Mutating an antibody Fv against a DUF3846 protein

Our target is a DUF3846 domain-containing protein from Actinomadura, possibly just one domain of it: MMDRKALVLTHTGQLSQLQLPDQGPGDVVGRAIREAIECAYFEVVRLTDAWDMWLDEEGLFSKPLNLYATALGYQYGRIYHPLRGAVLFATADAHGDTLGLTPDQAAALRAQLTGLEIFPPVSVAS

Here is the starting Fv, with its heavy and light chains each numbered sequentially: VH: EVQLVQSGAEVKKPGESLKISCKGSGYRLTSRGIHWVRQAPGQRLEWMGSISTFDGEPAYNQKFKDRFVFSLDTSVSTAYLQISSLKAEDTAVYYCARSELLAFDYWGQGTTVTVSS VL: DIQMTQSPSSVSASVGDRVTITCSASQGIESALNWYQQKPGKAPKLLIYHASYLQSGVPSRFSGSGSGTDFTLTISSLQPEDFATYYCQYLRRTSGTFGGGTKLEIK

In silico complex, binder last:
């Protein structure tokens, strides 16, 4: 059974899991992502070949600073401006279709996030 | 290294149709929205609308809802603008642009369309 | 629909001058305003986004300010390569409006 795990990181540093739905009609994956990060429209930052970071396209207008996502994006040289609101982490296949993170990909991402030197530190929800 | 390369200039007669391509390279097309902008000779830039590159959902400026169709082919990293029932007033340069946080950070070179009898 | 009024429509200035271009929205748009430079025969180039953020690779002599309805693009010391038309833009995913443009001519 394929695990369709995504990680959601709030601007307050809370890291939690989300099970992505299978691909299906009506853009069910996109709706799940928009609901998870509370946006009408998203865009994607490719941090590494393993991690895609989804973010609110309109976040700069109204959402609080996500210092954790901002720091991670700067560390990988993928952004040069603050990120705002919650973000979601997943991966993709060679065709660009959204996949859940493997256990190793998720563990590495958690290690990066909990290792940020930001107070309060990222906390992992159970 | 991000580039948007558009198809070449078009000369058309009224009533014909055309399809402009916009091929993205140096990034994953599905990661950013694509917008279309028109500029008639000597005129301001006009925002025509956008298309979500994740699911192909278009949003049109009300002025452009009738004869203009945005589409995608993600297998070749290309967005399209189709214009039907061409009119002389459609004479313009048409640009595609990539959106990052609702700003157009990369633009195609433009496609000049001339509609004359 | 949000209208964007840009002024002046043209300005003639000398190298080294400080140039200010303004843009007014018909209603509040927060900071949803971008500035572009367009040279003849070329696609526009992004200068400023979200009212005041300088785009990567744009010289620091360009700056943007404002929020709500009134916005300003400033060039602190005009260079010969700054001859162009400048556009402000209100943009959201489902709506967007460019200003009428300001043609900057080098005196």
């Amino acid at each position: 059974m394929m695990d369709r795990k995504a990680l959601v990181l709030t601007h307050t540093g809370q890291l939690s899991q989300l099970q992505l739905p299978d691909q299906g009609p009506g853009d069910v994956v996109g709706r799940a992502i928009r609901e998870a990060i509370e946006c009408a429209y998203f865009e994607v930052v490719r941090l590494t070949d393993a991690w895609d970071m989804w973010l609110d396209e309109e976040g700069l207008f109204s959402k609080p600073l996500n210092l954790y996502a901002t720091a991670l994006g700067y560390q990988y040289g993928r952004i040069y401006h603050p990120l705002r609101g919650a973000v979601l982490f997943a991966t993709a296949d060679a065709h660009g279709d959204t996949l859940g993170l493997t256990p190793d990909q998720a563990a590495a991402l958690r290690a990066q996030l909990t290792g940020l030197e930001i107070f309060p530190p990222v906390s992992v929800a159970s | 290294e991000v580039q948007l390369v558009q198809s070449g200039a078009e000369v058309k007669k009224p009533g014909e149709s055309l399809k402009i391509s916009c091929k993205g390279s140096g990034y994953r097309l599905t990661s950013r929205g694509i917008h279309w902008v028109r500029q008639a000779p000597g005129q301001r830039l006009e925002w025509m609308g956008s298309i979500s590159t994740f699911d192909g959902e278009p949003a049109y400026n009300q002025k452009f809802k009738d004869r203009f169709v945005f589409s995608l082919d993600t297998s070749v990293s290309t967005a399209y603008l189709q214009i039907s029932s061409l009119k002389a007033e459609d004479t313009a340069v048409y640009y595609c642009a990539r959106s990052e946080l609702l700003a157009f950070d990369y633009w195609g070179q433009g496609t000049t369309v001339t509609v004359s009898s | 629909d949000i209208q964007m009024t840009q002024s002046p429509s043209s300005v003639s200035a000398s190298v080294g001058d400080r140039v200010t271009i303004t843009c007014s929205a018909s209603q509040g748009i927060e900071s949803a305003l971008n500035w572009y430079q367009q040279k003849p025969g070329k696609a526009p180039k992004l200068l400023i986004y979200h009212a005041s953020y300088l785009q990567s690779g744009v010289p620091s002599r360009f700056s943007g300010s404002g929020s709500g309805t009134d916005f300003t693009l400033t060039i602190s010391s005009l260079q010969p390569e700054d001859f162009a038309t400048y556009y402000c833009q209100y943009l959201r995913r489902t709506s967007g409006t460019f200003g009428g443009g300001t043609k900057l001519e080098i005196k």

All the structures and binding effects we discuss are a prediction model's educated guesses, and none has been measured.

We begin with heavy L101P, in CDR-H3. The leucine lies against target E43, E57, L60 and H81, and its backbone hydrogen-bonds to E43. Relative to the running best, our starting design, predicted binding deteriorates sharply. The model finds no convincing placement. Proline has no amide hydrogen and stiffens the loop, so it probably disrupts that backbone bond.

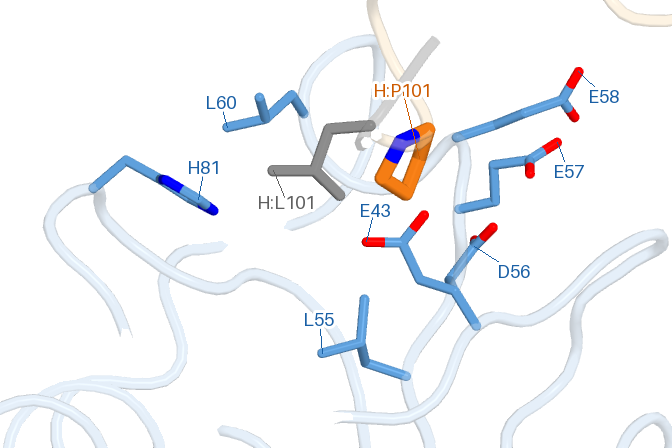
Heavy L101P is overlaid on the earlier pose near target E43, E57, L60 and H81, with the old side chain gray, the new one orange and the target blue. The close-ups each come from a single predicted structure, whose polar contacts are dashed; the discussion ignores those that don't recur across predictions.

Next comes heavy F54L/S99L/L102F. F54, in CDR-H2, rests on target D27, G30, F42 and W54. In CDR-H3, S99 grazes target E43 and E57, while L102 meets target E57, E58 and F61. The combination seems to diminish predicted affinity greatly. No reliable complex emerges, and this candidate alone cannot tell us which mutation is responsible.

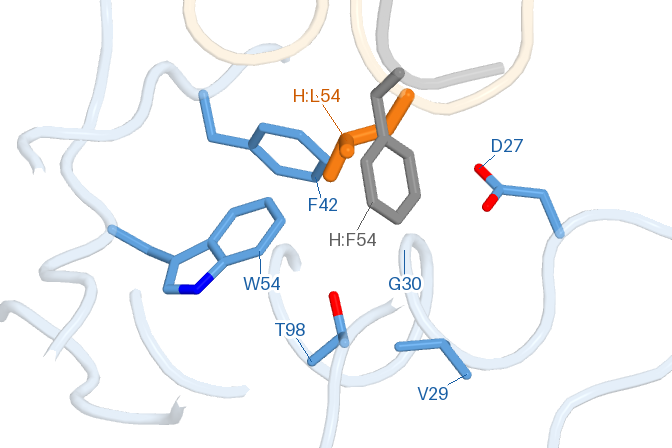
Heavy F54L is overlaid on the earlier pose beside target D27, G30, F42 and W54.

Now take heavy E100F, in CDR-H3, where the glutamate sits near the like charge of target E43. Predicted binding under this mutation is improved. The ring settles against target E43 and V45, although heavy R32 loses its salt bridge to E43. Trading repulsion for nonpolar contact probably outweighs that loss. E100F enters the running best.

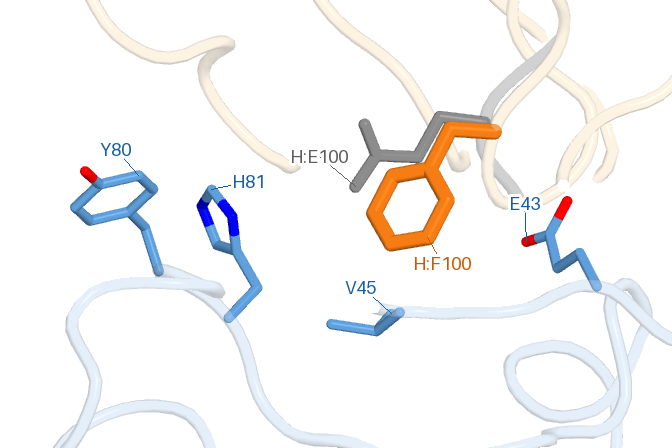
Heavy E100F is shown with target E43, V45, Y80 and H81.

Heavy F54Y adds a hydroxyl to the ring lying on target D27, G30, F42 and W54. Introduce it and you get essentially no shift in predicted binding. Tyrosine keeps those contacts and hydrogen-bonds to target D27 and the G30 backbone. Perhaps these bonds only repay the cost of displacing water. We keep phenylalanine.

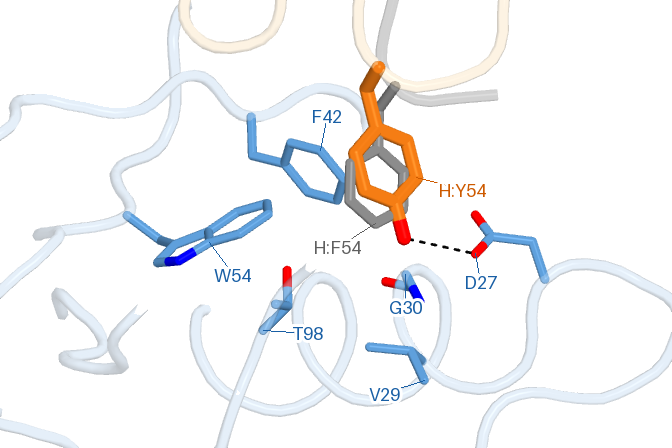
Heavy F54Y is shown with target D27, G30, F42 and W54.

Light S31V changes a CDR-L1 serine that only brushes target F61. In the model, it makes the binder stickier toward the target. Valine reaches target L60, light E30 and Y90 meet target F61, and light R93 gains a backbone hydrogen bond to target E58. Heavy L101 and light H50 give up some contacts here, but a nonpolar side chain plausibly suits this greasy patch. S31V joins E100F in the running best.

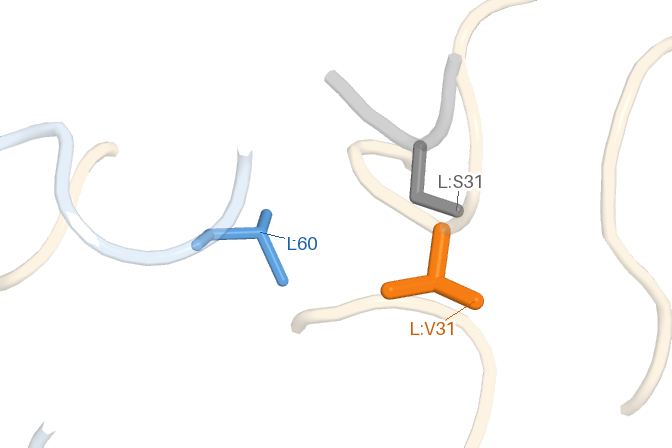
Light S31V is shown with target L60.

Next door, light E30K reverses the charge of a residue touching target F61. For this variant, the predicted strength of binding shrinks. Lysine keeps that contact and hydrogen-bonds to the F61 backbone, but light V31 leaves target L60. The lost nonpolar contact may matter more than the new bond.

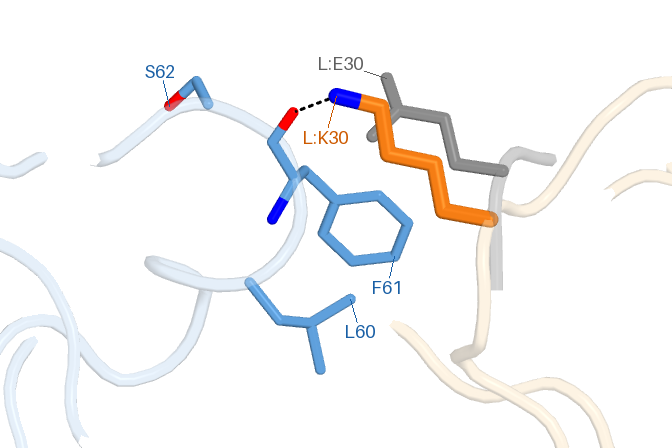
Light E30K is shown with target L60, F61 and S62.

Heavy S99N enlarges the serine at the fringe of target E43 and E57. Against the running best, computed binding deteriorates badly. Asparagine hydrogen-bonds to both glutamates, and heavy R32 regains its salt bridge. However, heavy F100 loses target E43, V45 and I79, a contact it has in the running best. The new bonds seem to come at the price of unseating that ring.

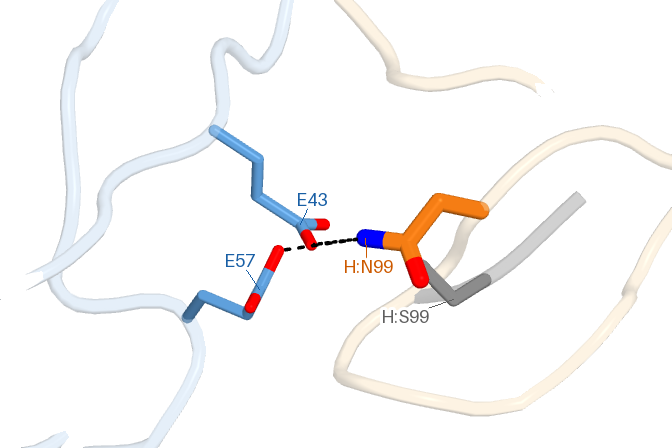
Heavy S99N is shown with target E43 and E57.

Heavy F100L replaces that same ring, which spans target E43, V45 and I79. The mutation seems to diminish affinity in the prediction. Leucine merely skims target E43 and H81. Being uncharged and nonpolar is apparently not enough here, and the ring's reach and flat face probably count.

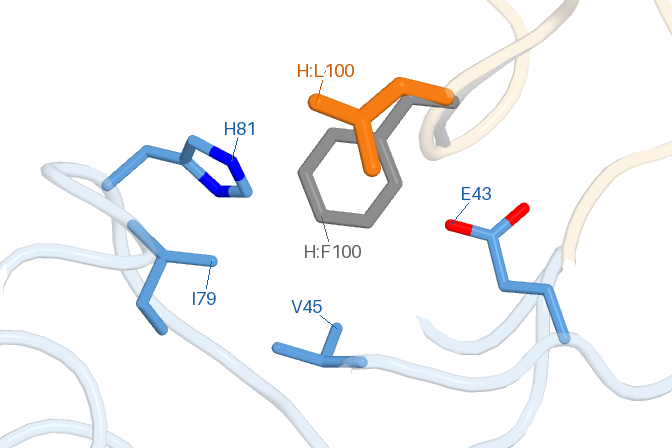
Heavy F100L is shown with target E43, V45, I79 and H81.

Now we try heavy L102F by itself, where leucine nestles against target E57, E58 and F61. Modelled binding is severely impaired. Without a trustworthy pose we have no new contacts to read, though a rigid ring may simply be too bulky for this spot.

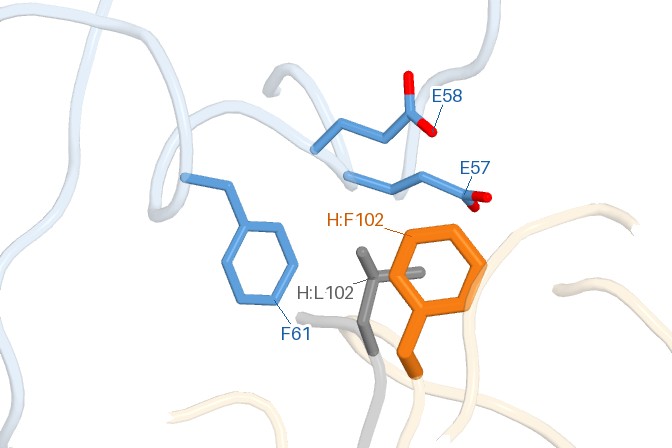
Heavy L102F is shown with target E57, E58 and F61.

Light H50K changes a CDR-L2 histidine resting on target L60. Make this change and you get a decline in predicted binding. Lysine lies against target H81 instead, while light E30 loses target F61 and heavy S31 loses side contact with target V44. A compact ring probably covers L60 better than a flexible, charged chain does.

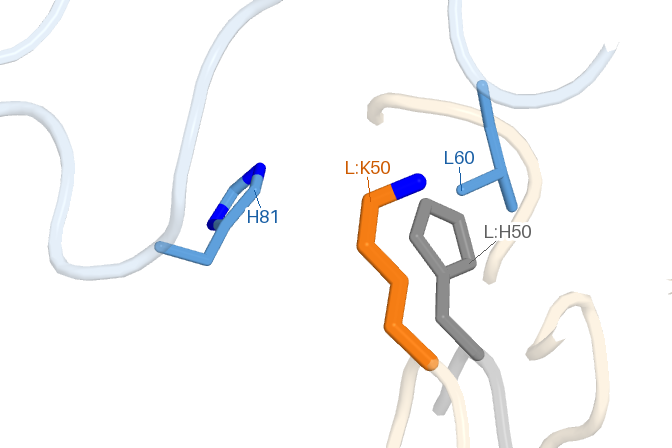
Light H50K is shown with target L60 and H81.

Light Y90W enlarges a CDR-L3 ring that touches target F61. The binder comes out less sticky in the model. Tryptophan makes no lasting contact with the target, which suggests that the bigger ring cannot take up the tyrosine's position.

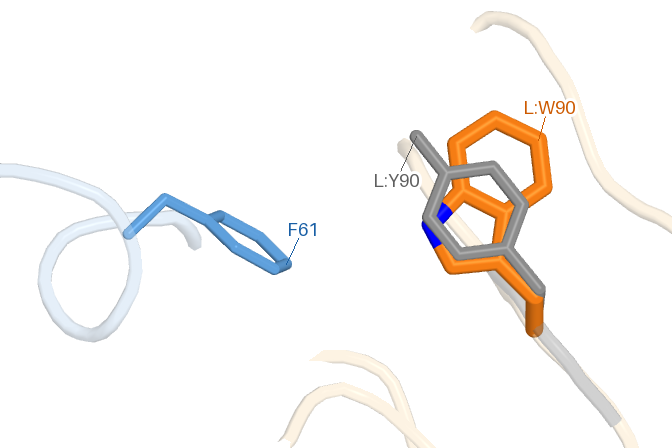
Light Y90W is shown with target F61.

With heavy L101F we return to the leucine that now touches target E57 and H81 and bonds through its backbone to target E43. Here the predicted strength of binding shrinks dramatically. Phenylalanine keeps the bond and contacts target E43, V45, L55, H81 and L83. Yet heavy F100 again loses target E43, V45 and I79. The neighboring rings probably compete for the same surface.

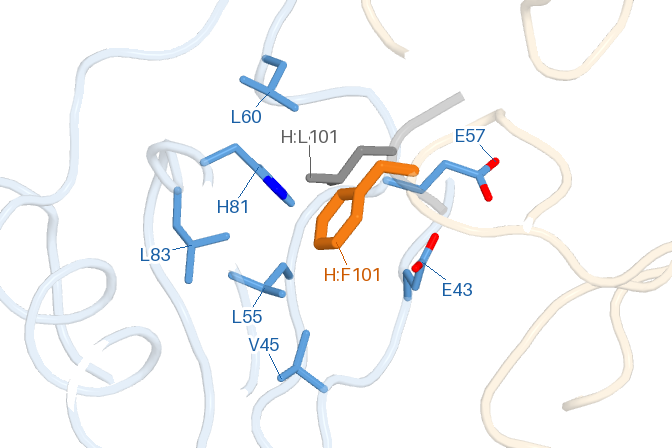
Heavy L101F is shown with target E43, V45, L55, H81 and L83.

Next is heavy F54L alone, at a ring currently covering target G30, F42 and W54. Relative to the running best, predicted binding deteriorates steeply. Leucine holds only target F42, and the backbone hydrogen bond between heavy S31 and target V44 disappears. Since tyrosine is tolerated, this position appears to need an aromatic ring.

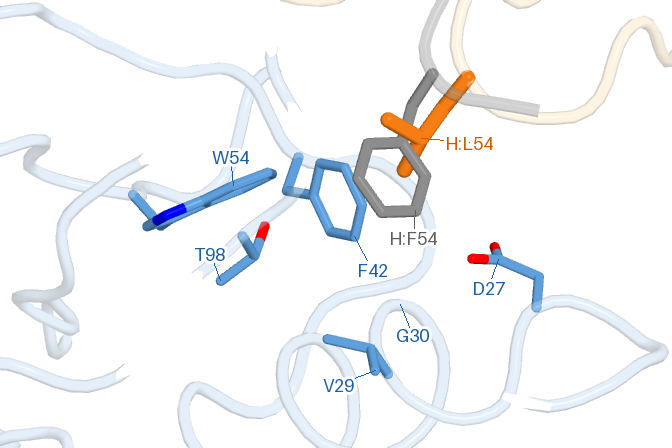
Heavy F54L is shown with target G30, F42 and W54.

Our next candidate is heavy L101V with light L91T/R93K. Heavy L101 bonds to target E43 and touches target E57 and H81. In CDR-L3, L91 has no consistent target contact, whereas R93 lies on target Y41, forms a salt bridge with target E57 and bonds through its backbone to target E58. Together the mutations seem to cut predicted affinity drastically. The model cannot place this variant reliably, and we cannot apportion the blame.

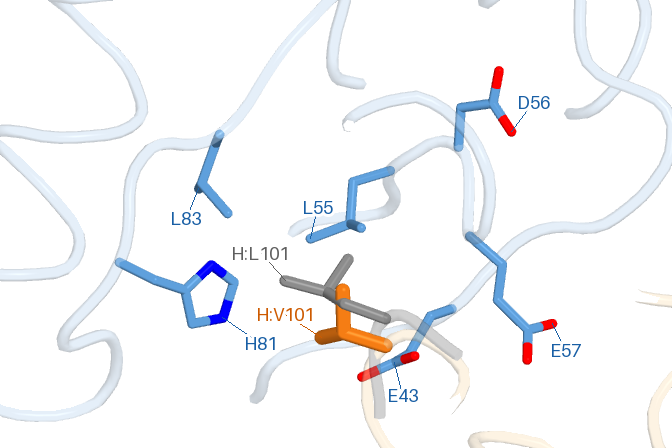
Heavy L101V is shown with target E43, E57 and H81.

Consider heavy L102R with light E30D/A32L. All three original residues touch target F61, and L102 also meets target E57 and E58. Computed binding is heavily impaired. Arginine forms salt bridges with both glutamates but leaves F61. Light D30 hardly reaches the target, light L32 stays on F61, and heavy F100 loses target E43 and V45. No single mutation is isolated, but the new salt bridges evidently do not compensate.

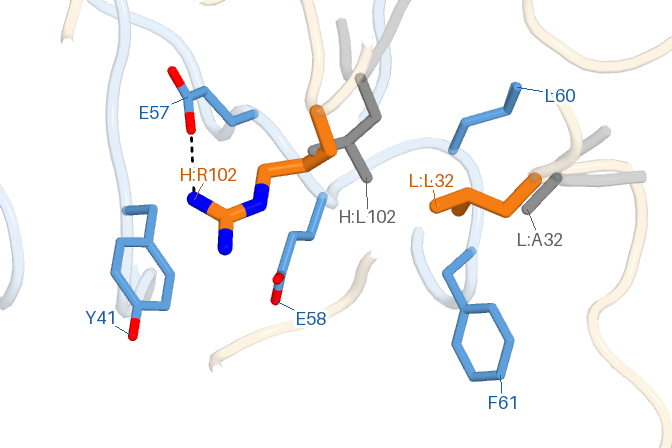
Heavy L102R and light A32L are shown with target Y41, E57, E58 and F61.

Light R93Y replaces the arginine that engages target Y41, E57 and E58. Introduce it and you get a steep decline in predicted binding. No dependable pose results. Tyrosine cannot form the salt bridge with target E57, which is a likely reason.

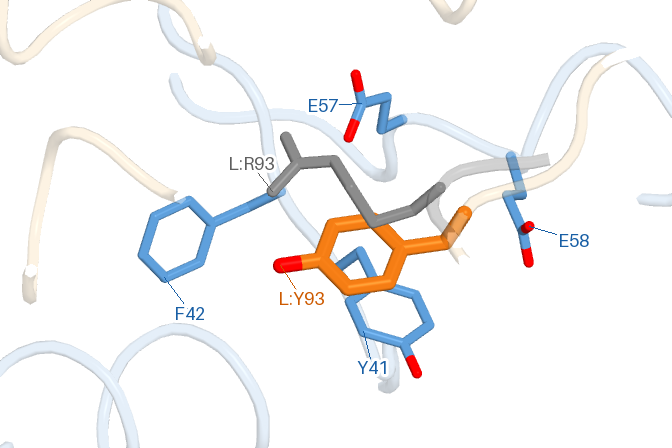
Light R93Y is shown with target Y41, E57 and E58.

Now take heavy R32L/D55T/L101S. R32, in CDR-H1, touches target E43 and hydrogen-bonds to the target V44 backbone. D55, in CDR-H2, faces the like charge of target D27. L101 bonds to target E43 and touches target E57 and H81. These mutations render the binder stickier in the prediction. L32 keeps the E43 contact without the V44 bond, and T55 rests on D27. S101 retains the backbone bond and adds a hydrogen bond to H81. Relief of repulsion and a small polar residue beside heavy F100 may both help, though we cannot credit any mutation separately. All three are carried forward.

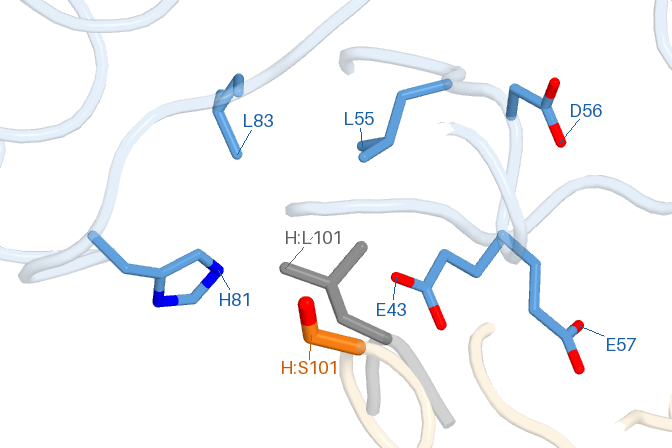
Heavy L101S is shown with target E43, E57 and H81.

That makes our overall best heavy R32L/D55T/E100F/L101S with light S31V. It has a confidently modelled interface and is predicted to bind far better than the start: VH: EVQLVQSGAEVKKPGESLKISCKGSGYRLTSLGIHWVRQAPGQRLEWMGSISTFTGEPAYNQKFKDRFVFSLDTSVSTAYLQISSLKAEDTAVYYCARSFSLAFDYWGQGTTVTVSS VL: DIQMTQSPSSVSASVGDRVTITCSASQGIEVALNWYQQKPGKAPKLLIYHASYLQSGVPSRFSGSGSGTDFTLTISSLQPEDFATYYCQYLRRTSGTFGGGTKLEIK

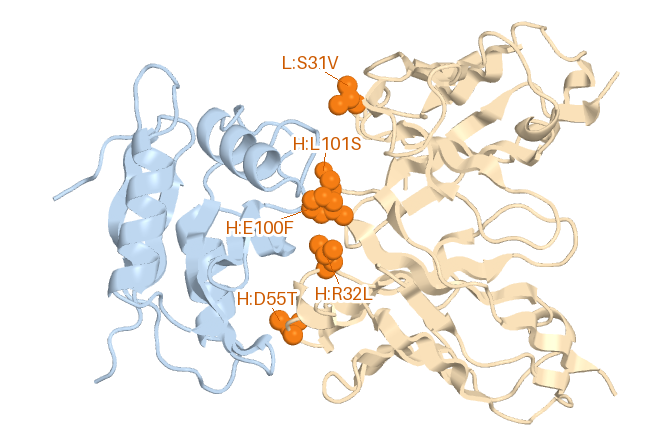
The whole final complex shows the target in pale blue, the binder in pale orange and the changed side chains as orange spheres.

So what does this target want? The predictions favor aromatic rings at heavy 54, against target F42 and W54, and at heavy 100, against target E43, V45 and I79. They favor backbone hydrogen bonds from heavy 31 to target V44 and from heavy 101 to target E43, with serine at 101 and a neutral heavy 55, although those two choices are seen only together with heavy R32L. Around target L60 and F61, they favor valine at light 31 and keeping heavy L102 and light E30, H50 and Y90. Light 93 appears to need arginine's pairing with target E57.

The predictions argue against an acid at heavy 100, leucine in place of either heavy-chain ring, proline at heavy 101, and larger replacements at heavy 99, 101 and 102 or light 90. Above all, they discourage gaining hydrogen bonds or salt bridges at the expense of well-seated nonpolar contacts.